The target is bis(5'-nucleosyl)-tetraphosphatase (asymmetrical) from Mycoplasmatota, an enzyme that cleaves dinucleoside tetraphosphates. The site of interest spans strands, helices and loops, and mixes aliphatic and aromatic side chains with charged ones.

Target sequence: MVMTKEKSCGAVIFRKHQDKYQFVLIQQRYGLHFGFPKGHVEKNESERMTAKREVLEETGLEVVIYDHLKEKTRYYPRQGVIKDVVYFLARAVTNEFKPQEEEIADAQWVDASDVLEKLTYKTDKEIFVSLSKKANINLWGSYASRINCVFTWKNHPHIPILWSRPPKRSCL

Starting binder sequence: MKELYKKLEELGEKVEEELKKMPVPSEELRQFKIFALDEAYANVLIYLYEEEKKKKPKSPEELEKEVIEGFKEFIEKLFKMQ

In silico complex, binder last:
């Protein structure tokens, strides 16, 4: 039997607010579950382009996608269909939500410590844990001490310094 | 301001492609450099967004010089990092 393939891309979006990490969760209008923004890949779009576009459409946020910090899932939404979903870690550049009213009931900034409890589906919880782990490895691995040397803006100290070392666990 | 955002995006994408190709001592270092580039880019965008919200923002010309020079200087240091 021939299987139809579908592909969506989305993002796990964070910000640092008042020395805490917060993540974007959206509530779907129909079914009311909490998850991450995502949508179908369109013709001639990369995974990164799809994720950035869907985030903007569903939440109104501008984000920077971390291309190498991603996770994939595969599931079977209906008979004869295989669906792949790619989620990127992304940093929010703006903070004001403009949710897509037709499909999104709500968009929220959720403290990192509350994300797992608030997510409805186990697969989304697994994505969050995996991406958080990958982000910590990339940020605080063997090159963490070099960040301070590289990221000091010699003549532009007003541009924020890249991340300080996070607390362990779910801060991001 | 649209032109500045587009110029920054294009510069970041070009540099990222170069980082994917350059010889490095380890793939861990390559992934770190790409991550650091994206972080610097995000910080520049956040700075510009906050500047636009001010009652008396810097001119686009002042911002372009400040930000492009800073981003290029950061990129040079990033390429040299071993």
């Amino acid at each position: 039997m021939v299987m139809t393939k579908e592909k969506s891309c989305g993002a796990v979006i964070f910000r640092k607010h008042q020395d805490k990490y917060q993540f974007v969760l959206i509530q779907q209008r129909y079914g009311l579950h909490f998850g991450f923004p995502k949508g179908h890949v369109e013709k001639n779009e990369s995974e990164r382009m799809t994720a950035k576009r869907e985030v903007l459409e569903e939440t109104g946020l501008e984000v920077v996608i971390y291309d190498h910090l991603k996770e994939k899932t595969r599931y079977y939404p209906r008979q004869g269909v295989i669906k792949d979903v790619v989620y990127f870690l992304a940093r929010a550049v703006t903070n004001e939500f403009k949710p897509q009213e037709e499909e999104i009931a709500d968009a929220q900034w959720v403290d990192a410590s509350d994300v797992l409890e608030k997510l409805t589906y186990k697969t989304d919880k697994e994505i969050f844990v995996s991406l958080s782990k990958k982000a910590n490895i990339n940020l605080w691995g063997s090159y963490a001490s070099r960040i301070n040397c590289v990221f000091t803006w010699k003549n532009h100290p007003h541009i924020p310094i890249l991340w300080s070392r996070p607390p362990k666990r779910s801060c991001l | 301001m649209k032109e500045l955002y587009k110029k920054l995006e294009e510069l970041g994408e070009k540099v990222e492609e170069e980082l994917k190709k350059m010889p490095v001592p380890s793939e861990e270092l390559r992934q770190f450099k790409i991550f650091a580039l994206d972080e610097a880019y995000a910080n520049v965008l956040i700075y510009l967004y906050e500047e636009e919200k001010k009652k008396k923002p810097k001119s686009p010309e002042e911002l372009e010089k400040e930000v492009i020079e800073g981003f290029k200087e950061f990129i040079e240091k990033l390429f040299k990092m071993q």

The binder is an 82-residue, three-helix miniprotein that meets the target mainly through its second helix. Each step makes one swap in the incumbent, the best design so far. All structures and binding changes described here are computational predictions, not experimental observations.

## Step 1: Tyr41Asn

Q: What happens when Tyr41Asn puts a small amide in place of an aromatic ring on the binder's second helix?

A: Computed binding goes down sharply. Tyr41 rests against the target's Val64, whereas the asparagine variant cannot be placed reliably on the target. Tyrosine presumably offers a fit here that the short amide cannot reproduce. The starting design remains the incumbent.

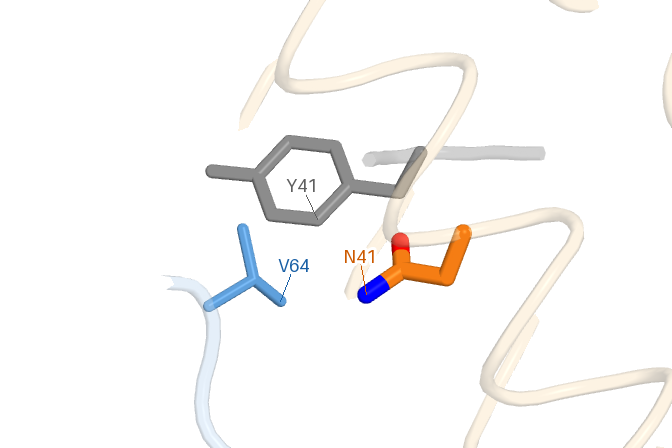
Binder swap Tyr41Asn beside target Val64, with the old side chain in gray, the new one in orange and the target residue in blue. The close-ups each come from a single predicted structure, whose polar contacts are dashed; the text counts only contacts that most of the models share.

## Step 2: Val44Ala

Q: How does the binder respond to Val44Ala, one turn further along that helix?

A: The prediction is essentially unchanged. Valine's contact with target Trp153 disappears, as does a hydrogen bond from binder Glu66 to target His158. Neither seems essential, but the swap brings no gain and is not kept.

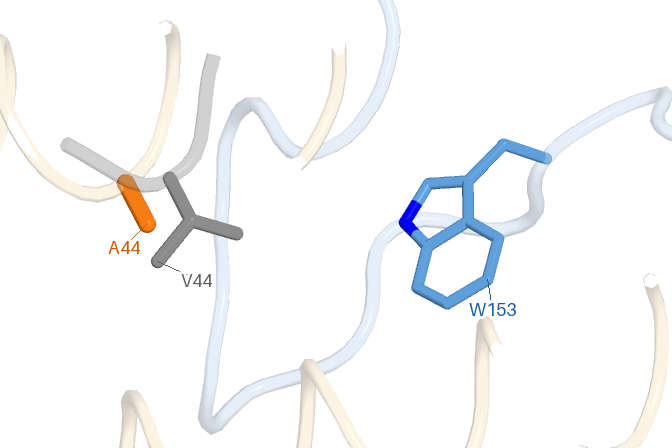
Binder swap Val44Ala with target Trp153.

## Step 3: Ala42Val

Q: Ala42Val adds two methyl groups to the second helix. What follows?

A: The swap is strongly disfavored by the calculation. Ala42 sits against target Val64, and with valine no dependable binding arrangement emerges. The helix probably approaches the target too closely here to admit a branched side chain, so alanine stays.

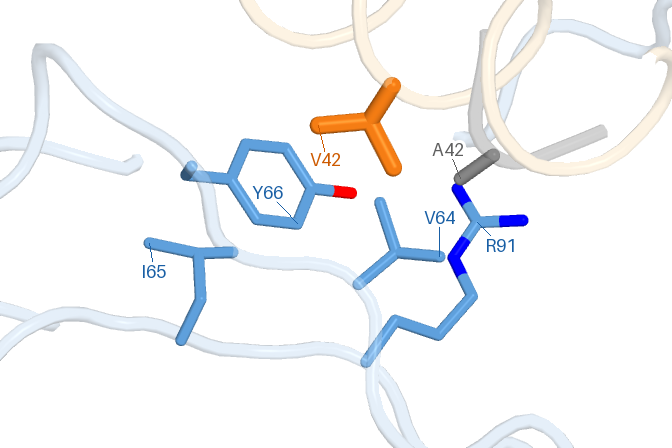
Binder swap Ala42Val with target Val64, Ile65, Tyr66 and Arg91.

## Step 4: Tyr41Trp

Q: Back at binder position 41, what does the larger ring system of Tyr41Trp do?

A: It gives a poorer predicted binder, though the drop is smaller than with asparagine. Tyrosine's contact with target Val64 gives way to an uncertain placement of the binder. Being large and aromatic is apparently not enough at this position.

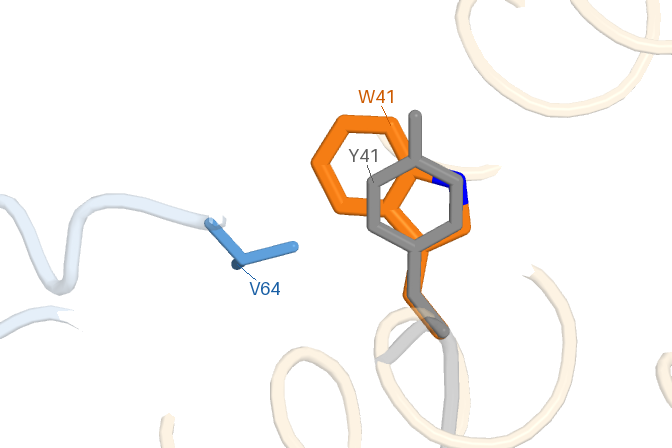
Binder swap Tyr41Trp with target Val64.

## Step 5: Glu69Tyr

Q: On the third helix, Glu69Tyr trades a negative charge for a ring. How does it fare?

A: Computed binding holds about level. Glu69 only grazes target His156, and tyrosine finds no lasting partner. Binder Glu66 also loses its hydrogen bond and packing with target His158, again at little apparent cost. The incumbent stands.

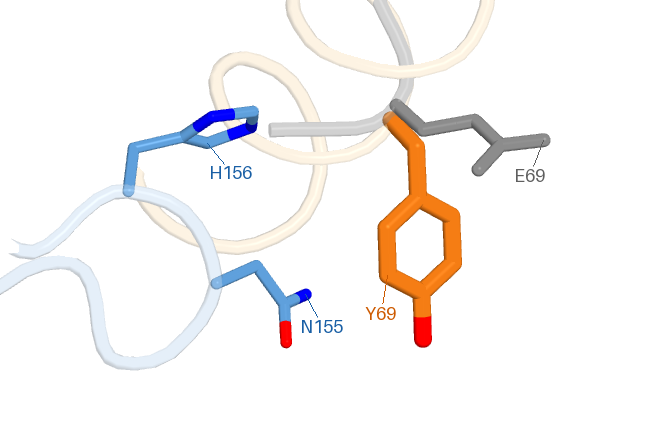
Binder swap Glu69Tyr with target Asn155 and His156.

## Step 6: Tyr47Glu

Q: What about the opposite exchange, Tyr47Glu, on the second helix?

A: It is predicted to destabilize the complex severely. Tyr47 lies against His158 and Ile159 in a target loop, while the glutamate variant has no trustworthy bound position. A carboxylate is likely a poor substitute for a broad ring over these side chains, and tyrosine is retained.

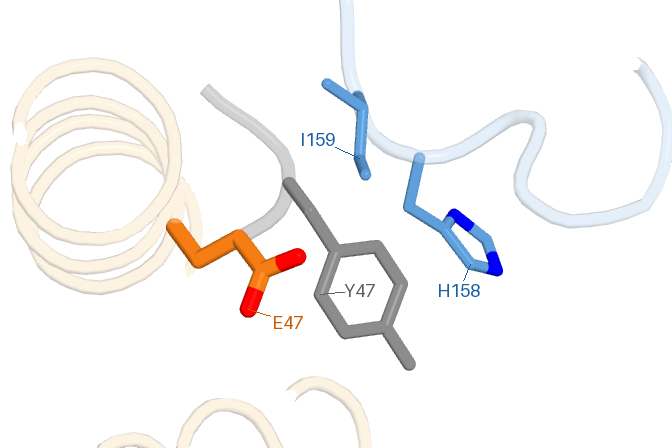
Binder swap Tyr47Glu with target His158 and Ile159.

## Step 7: Leu45Ile

Q: Leu45Ile moves a side-chain branch nearer the backbone of the second helix. What is the effect?

A: The modelled interface deteriorates. Both isomers touch target Val93, so the differences lie elsewhere. Binder Glu13 gains a salt bridge to target Arg48, and binder Ile46 meets target Arg91. Meanwhile binder Glu39 loses its packing against target Trp163, and target His158 loses its packing with binder Tyr47 and its hydrogen bond to binder Glu66. The altered branching may change how the helix sits. Leucine stays.

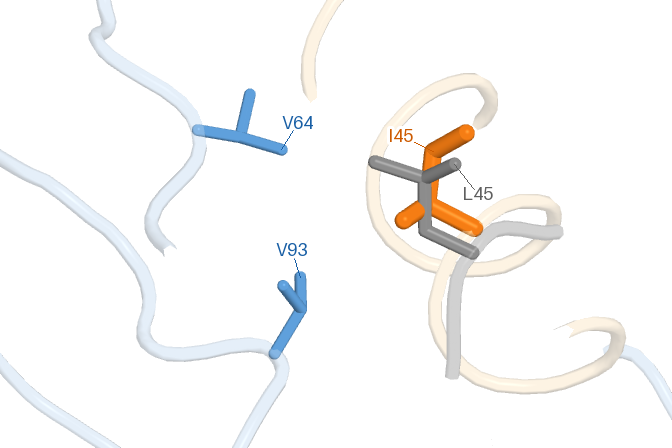
Binder swap Leu45Ile with target Val64 and Val93.

## Step 8: Ala40Asp

Q: What comes of placing a short acid on the second helix with Ala40Asp?

A: The result is a far poorer predicted binder. Ala40 merely brushes target Trp153, and the aspartate variant cannot be positioned with confidence. So light a contact does not explain the drop. Aspartate may bring charge into a sheltered spot or weaken the helix, which it forms less readily than alanine.

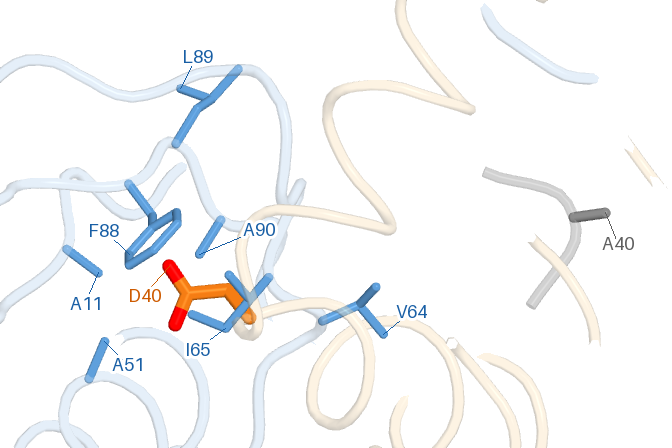
Binder swap Ala40Asp laid onto the earlier design's pose, with target residues including Val64, Ile65, Phe88 and Leu89.

## Step 9: Tyr49Glu

Q: Further along the second helix, where does Tyr49Glu lead?

A: Computed binding falls steeply. Tyr49 leans on target Thr94, and the glutamate variant yields no reliable complex to inspect. One reading is that this target loop needs the broad cover of a ring, which a flexible, water-seeking acid cannot give. The swap is dropped.

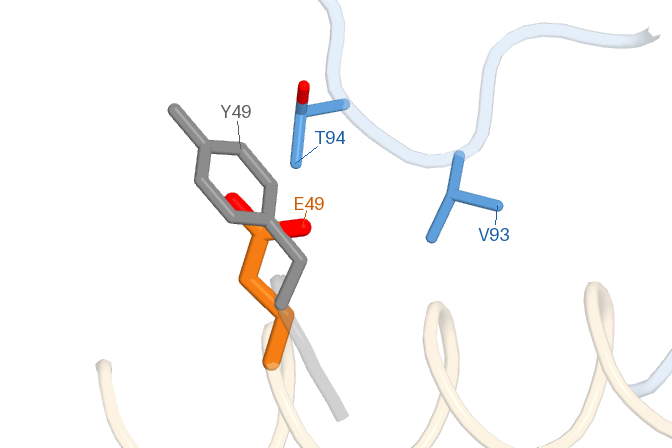
Binder swap Tyr49Glu with target Val93 and Thr94.

## Step 10: Tyr41Phe

Q: Tyr41Phe keeps the binder's ring and removes its hydroxyl. What does the calculation say?

A: It disfavors the swap heavily. Phenylalanine might be expected to cover target Val64 as tyrosine does, yet the binder's placement becomes uncertain. Together with the asparagine and tryptophan results, this suggests that ring and hydroxyl matter in combination. Tyr41 shows no hydrogen bond to the target, however, so the contacts leave the hydroxyl's role unexplained.

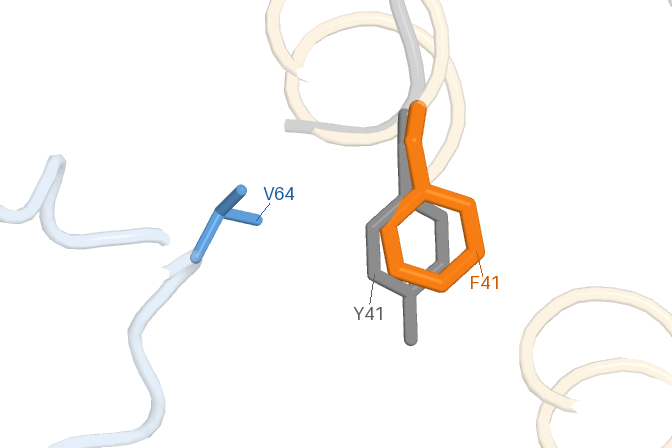
Binder swap Tyr41Phe with target Val64.

## Step 11: Gly12Asn

Q: Gly12Asn adds a side chain to the first helix. Which way does the prediction move?

A: Computed binding goes up markedly, and this variant becomes the incumbent. Gly12 has no persistent target contact, while Asn12 just reaches target Arg48. Binder Ile46 gains packing against target Arg91, and binder Glu39 and Val44 lose theirs against target Trp163 and Trp153, respectively. These modest changes hardly explain so large a gain. Replacing a flexible glycine may steady the binder's own fold.

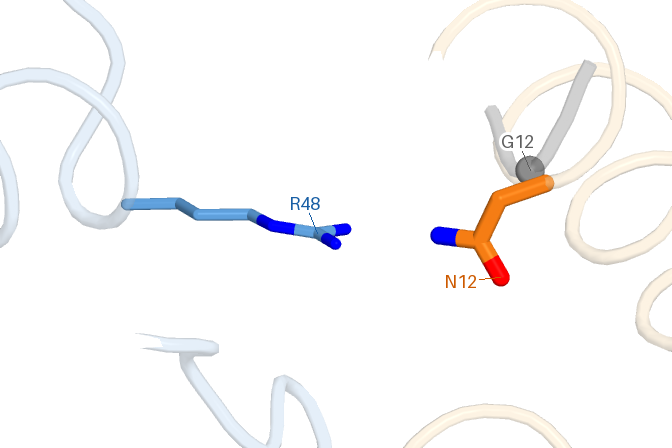
Binder swap Gly12Asn with target Arg48.

## Step 12: Glu16Lys

Q: With Asn12 in place, what does the charge reversal Glu16Lys do one turn away?

A: It is predicted to stabilize the complex. Glu16 forms a salt bridge with target Arg48 but lies near the like charge of target Asp67. Lysine inverts this, packing and pairing with Asp67 while sitting near Arg48.

The binder also shifts. Its Glu13 takes over the salt bridge to Arg48, its Gln31 meets target His68, and its Asp38 hydrogen-bonds to the backbone of Asp67. The benefit plausibly comes from giving both target charges an opposite partner. Lys16 is carried forward.

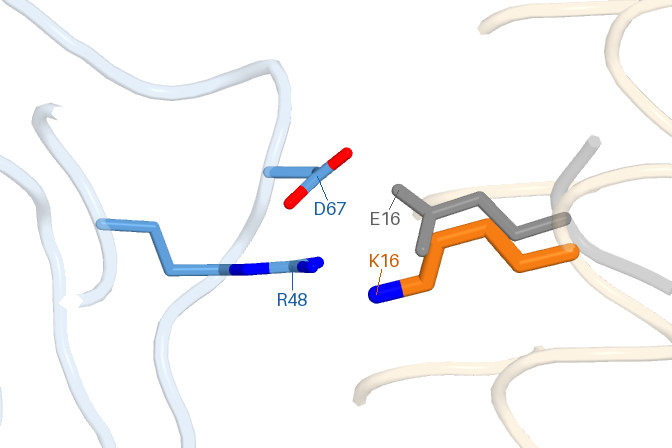
Binder swap Glu16Lys with target Arg48 and Asp67.

## Step 13: Leu45Ile

Q: How does Leu45Ile behave in a binder that now carries Asn12 and Lys16?

A: It is again disfavored by the calculation. Either side chain contacts target Val93, but the binder moves, bringing its Phe32 against target Asn138 and Ile147 and its Glu39 against target Tyr66. These added contacts do not account for the decline. The repeated result suggests that leucine's shape, or its greater ease in a helix, suits this position, and it stays.

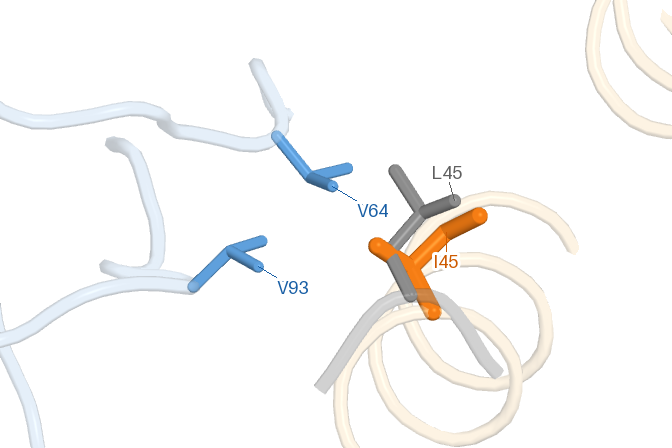
Binder swap Leu45Ile with target Val64 and Val93.

## Step 14: Glu39Asp

Q: Glu39Asp shortens an acid on the second helix by one methylene. What results?

A: The modelled interface improves, and Asp39 joins the incumbent. Aspartate keeps glutamate's hydrogen bond to target Tyr66 and salt bridge to target Arg91, and also nestles against Tyr66. As the binder repositions, its Phe32 reaches target Ile147 and its Tyr49 hydrogen-bonds to target Asn95. The shorter acid may let the helix settle more snugly while holding the same partners.

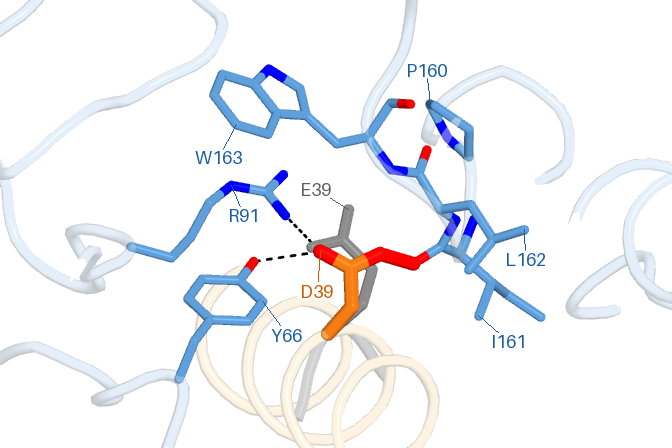
Binder swap Glu39Asp with target residues including Tyr66, Arg91, Leu162 and Trp163.

## Step 15: Glu66Thr

Q: What does removing a charge from the third helix with Glu66Thr do?

A: The calculation is largely indifferent. By now Glu66 only skims target Lys154, and threonine makes no sustained target contact. The position appears peripheral, and the incumbent keeps glutamate.

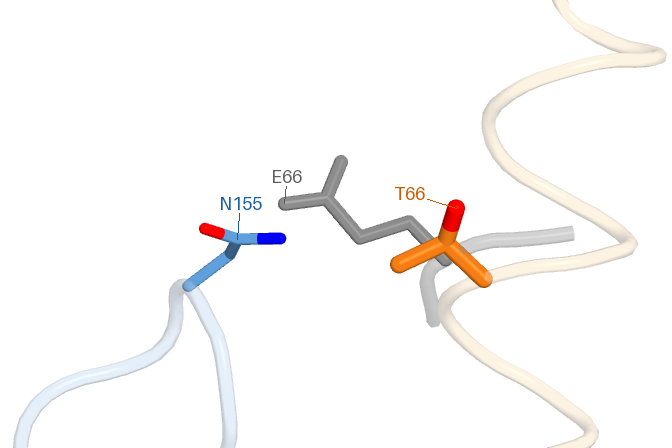
Binder swap Glu66Thr with target Asn155.

## Step 16: Glu69Lys

Q: And if a charge on that helix is reversed, as in Glu69Lys?

A: Predicted binding stays about the same. Glu69 has a glancing contact with target Lys154, and the new lysine has no steady partner. As with tyrosine earlier, the position seems to contribute little, and the swap is not adopted.

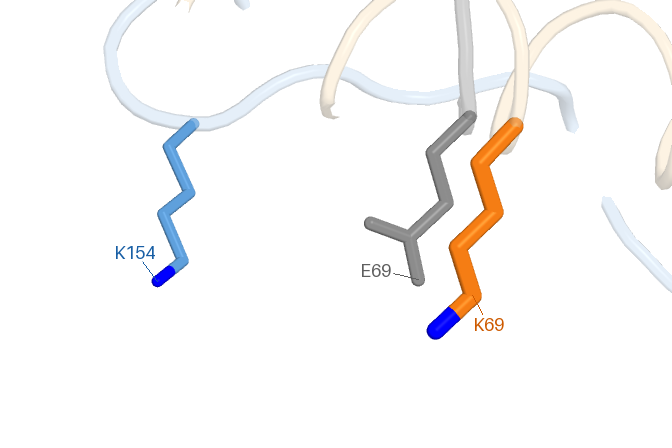
Binder swap Glu69Lys with target Lys154.

## Step 17: Glu73Asp

Q: Glu73Asp shortens an acid on the third helix. How does the complex respond?

A: The modelled interface is neither clearly better nor worse. Neither acid engages the target consistently, which probably makes length unimportant here. Binder Ile46 loses contact with target Val93 without an evident penalty. The incumbent is unchanged.

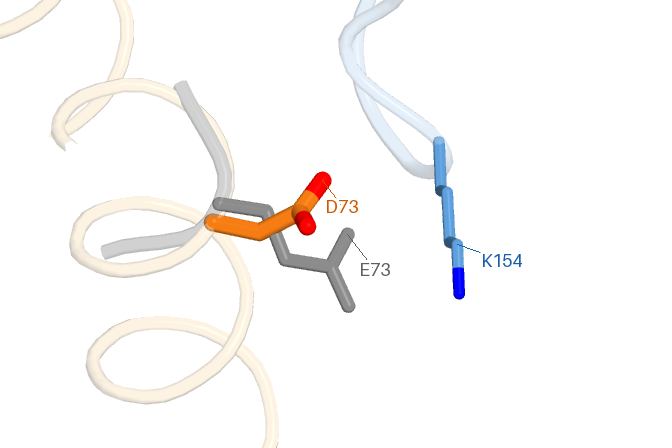
Binder swap Glu73Asp with target Lys154.

## Step 18: Val44Trp

Q: What happens when Val44Trp brings an indole ring to the second helix?

A: Computed binding goes down. In the incumbent, Val44 once more rests on target Trp153. Tryptophan contacts target His158 instead, and binder Phe32 gains contact with target Trp163. Since alanine is tolerated here in the starting design, excess bulk is a likelier cause than the lost Trp153 contact. Valine stays.

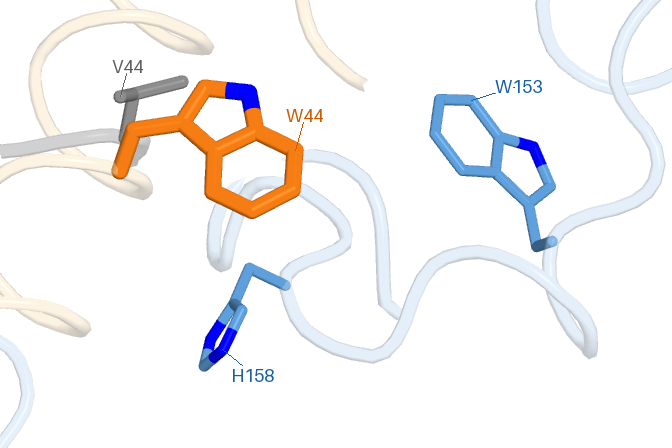
Binder swap Val44Trp with target Trp153 and His158.

## The final design

The best design overall is the incumbent from step 14, which combines Gly12Asn, Glu16Lys and Glu39Asp. It is a far better predicted binder than the starting design, and its interface is modelled with confidence.

Final binder sequence: MKELYKKLEELNEKVKEELKKMPVPSEELRQFKIFALDDAYANVLIYLYEEEKKKKPKSPEELEKEVIEGFKEFIEKLFKMQ

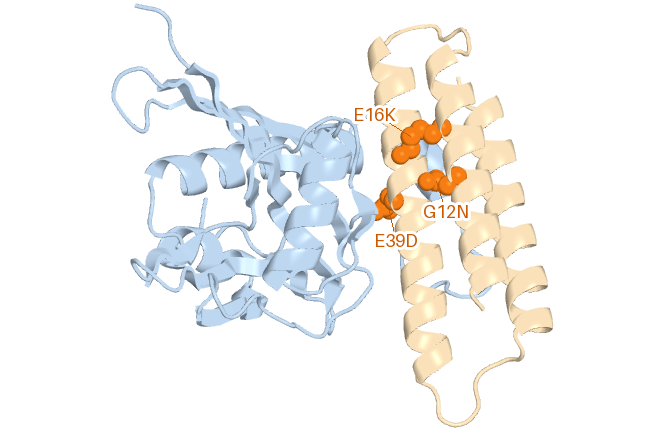
The whole final complex, with the target in pale blue, the binder in pale orange and the side chains from Gly12Asn, Glu16Lys and Glu39Asp as orange spheres.

## What this target wants

The predictions favor a closely fitted second helix on the binder. Tyr41 and a small Ala42 face target Val64, Leu45 meets target Val93, Tyr47 lies against target Trp153 and His156, and Tyr49 covers the target loop from Val93 to Asn95. Binder Phe32 and Phe35 extend this surface toward target Tyr143 and Tyr66, though no swap tests them.

Among polar residues, the calculation prefers a short acid at binder position 39 for target Tyr66 and Arg91, and lysine at position 16 for target Asp67, with binder Glu13 pairing with target Arg48. It also strongly prefers asparagine to glycine at binder position 12.

In the binder, the predictions argue against acids at positions 40, 47 and 49, added bulk at 42 and 44, isoleucine at 45, and replacing Tyr41 even with another aromatic residue. The swaps tried at positions 66, 69 and 73 on the third helix make little computed difference.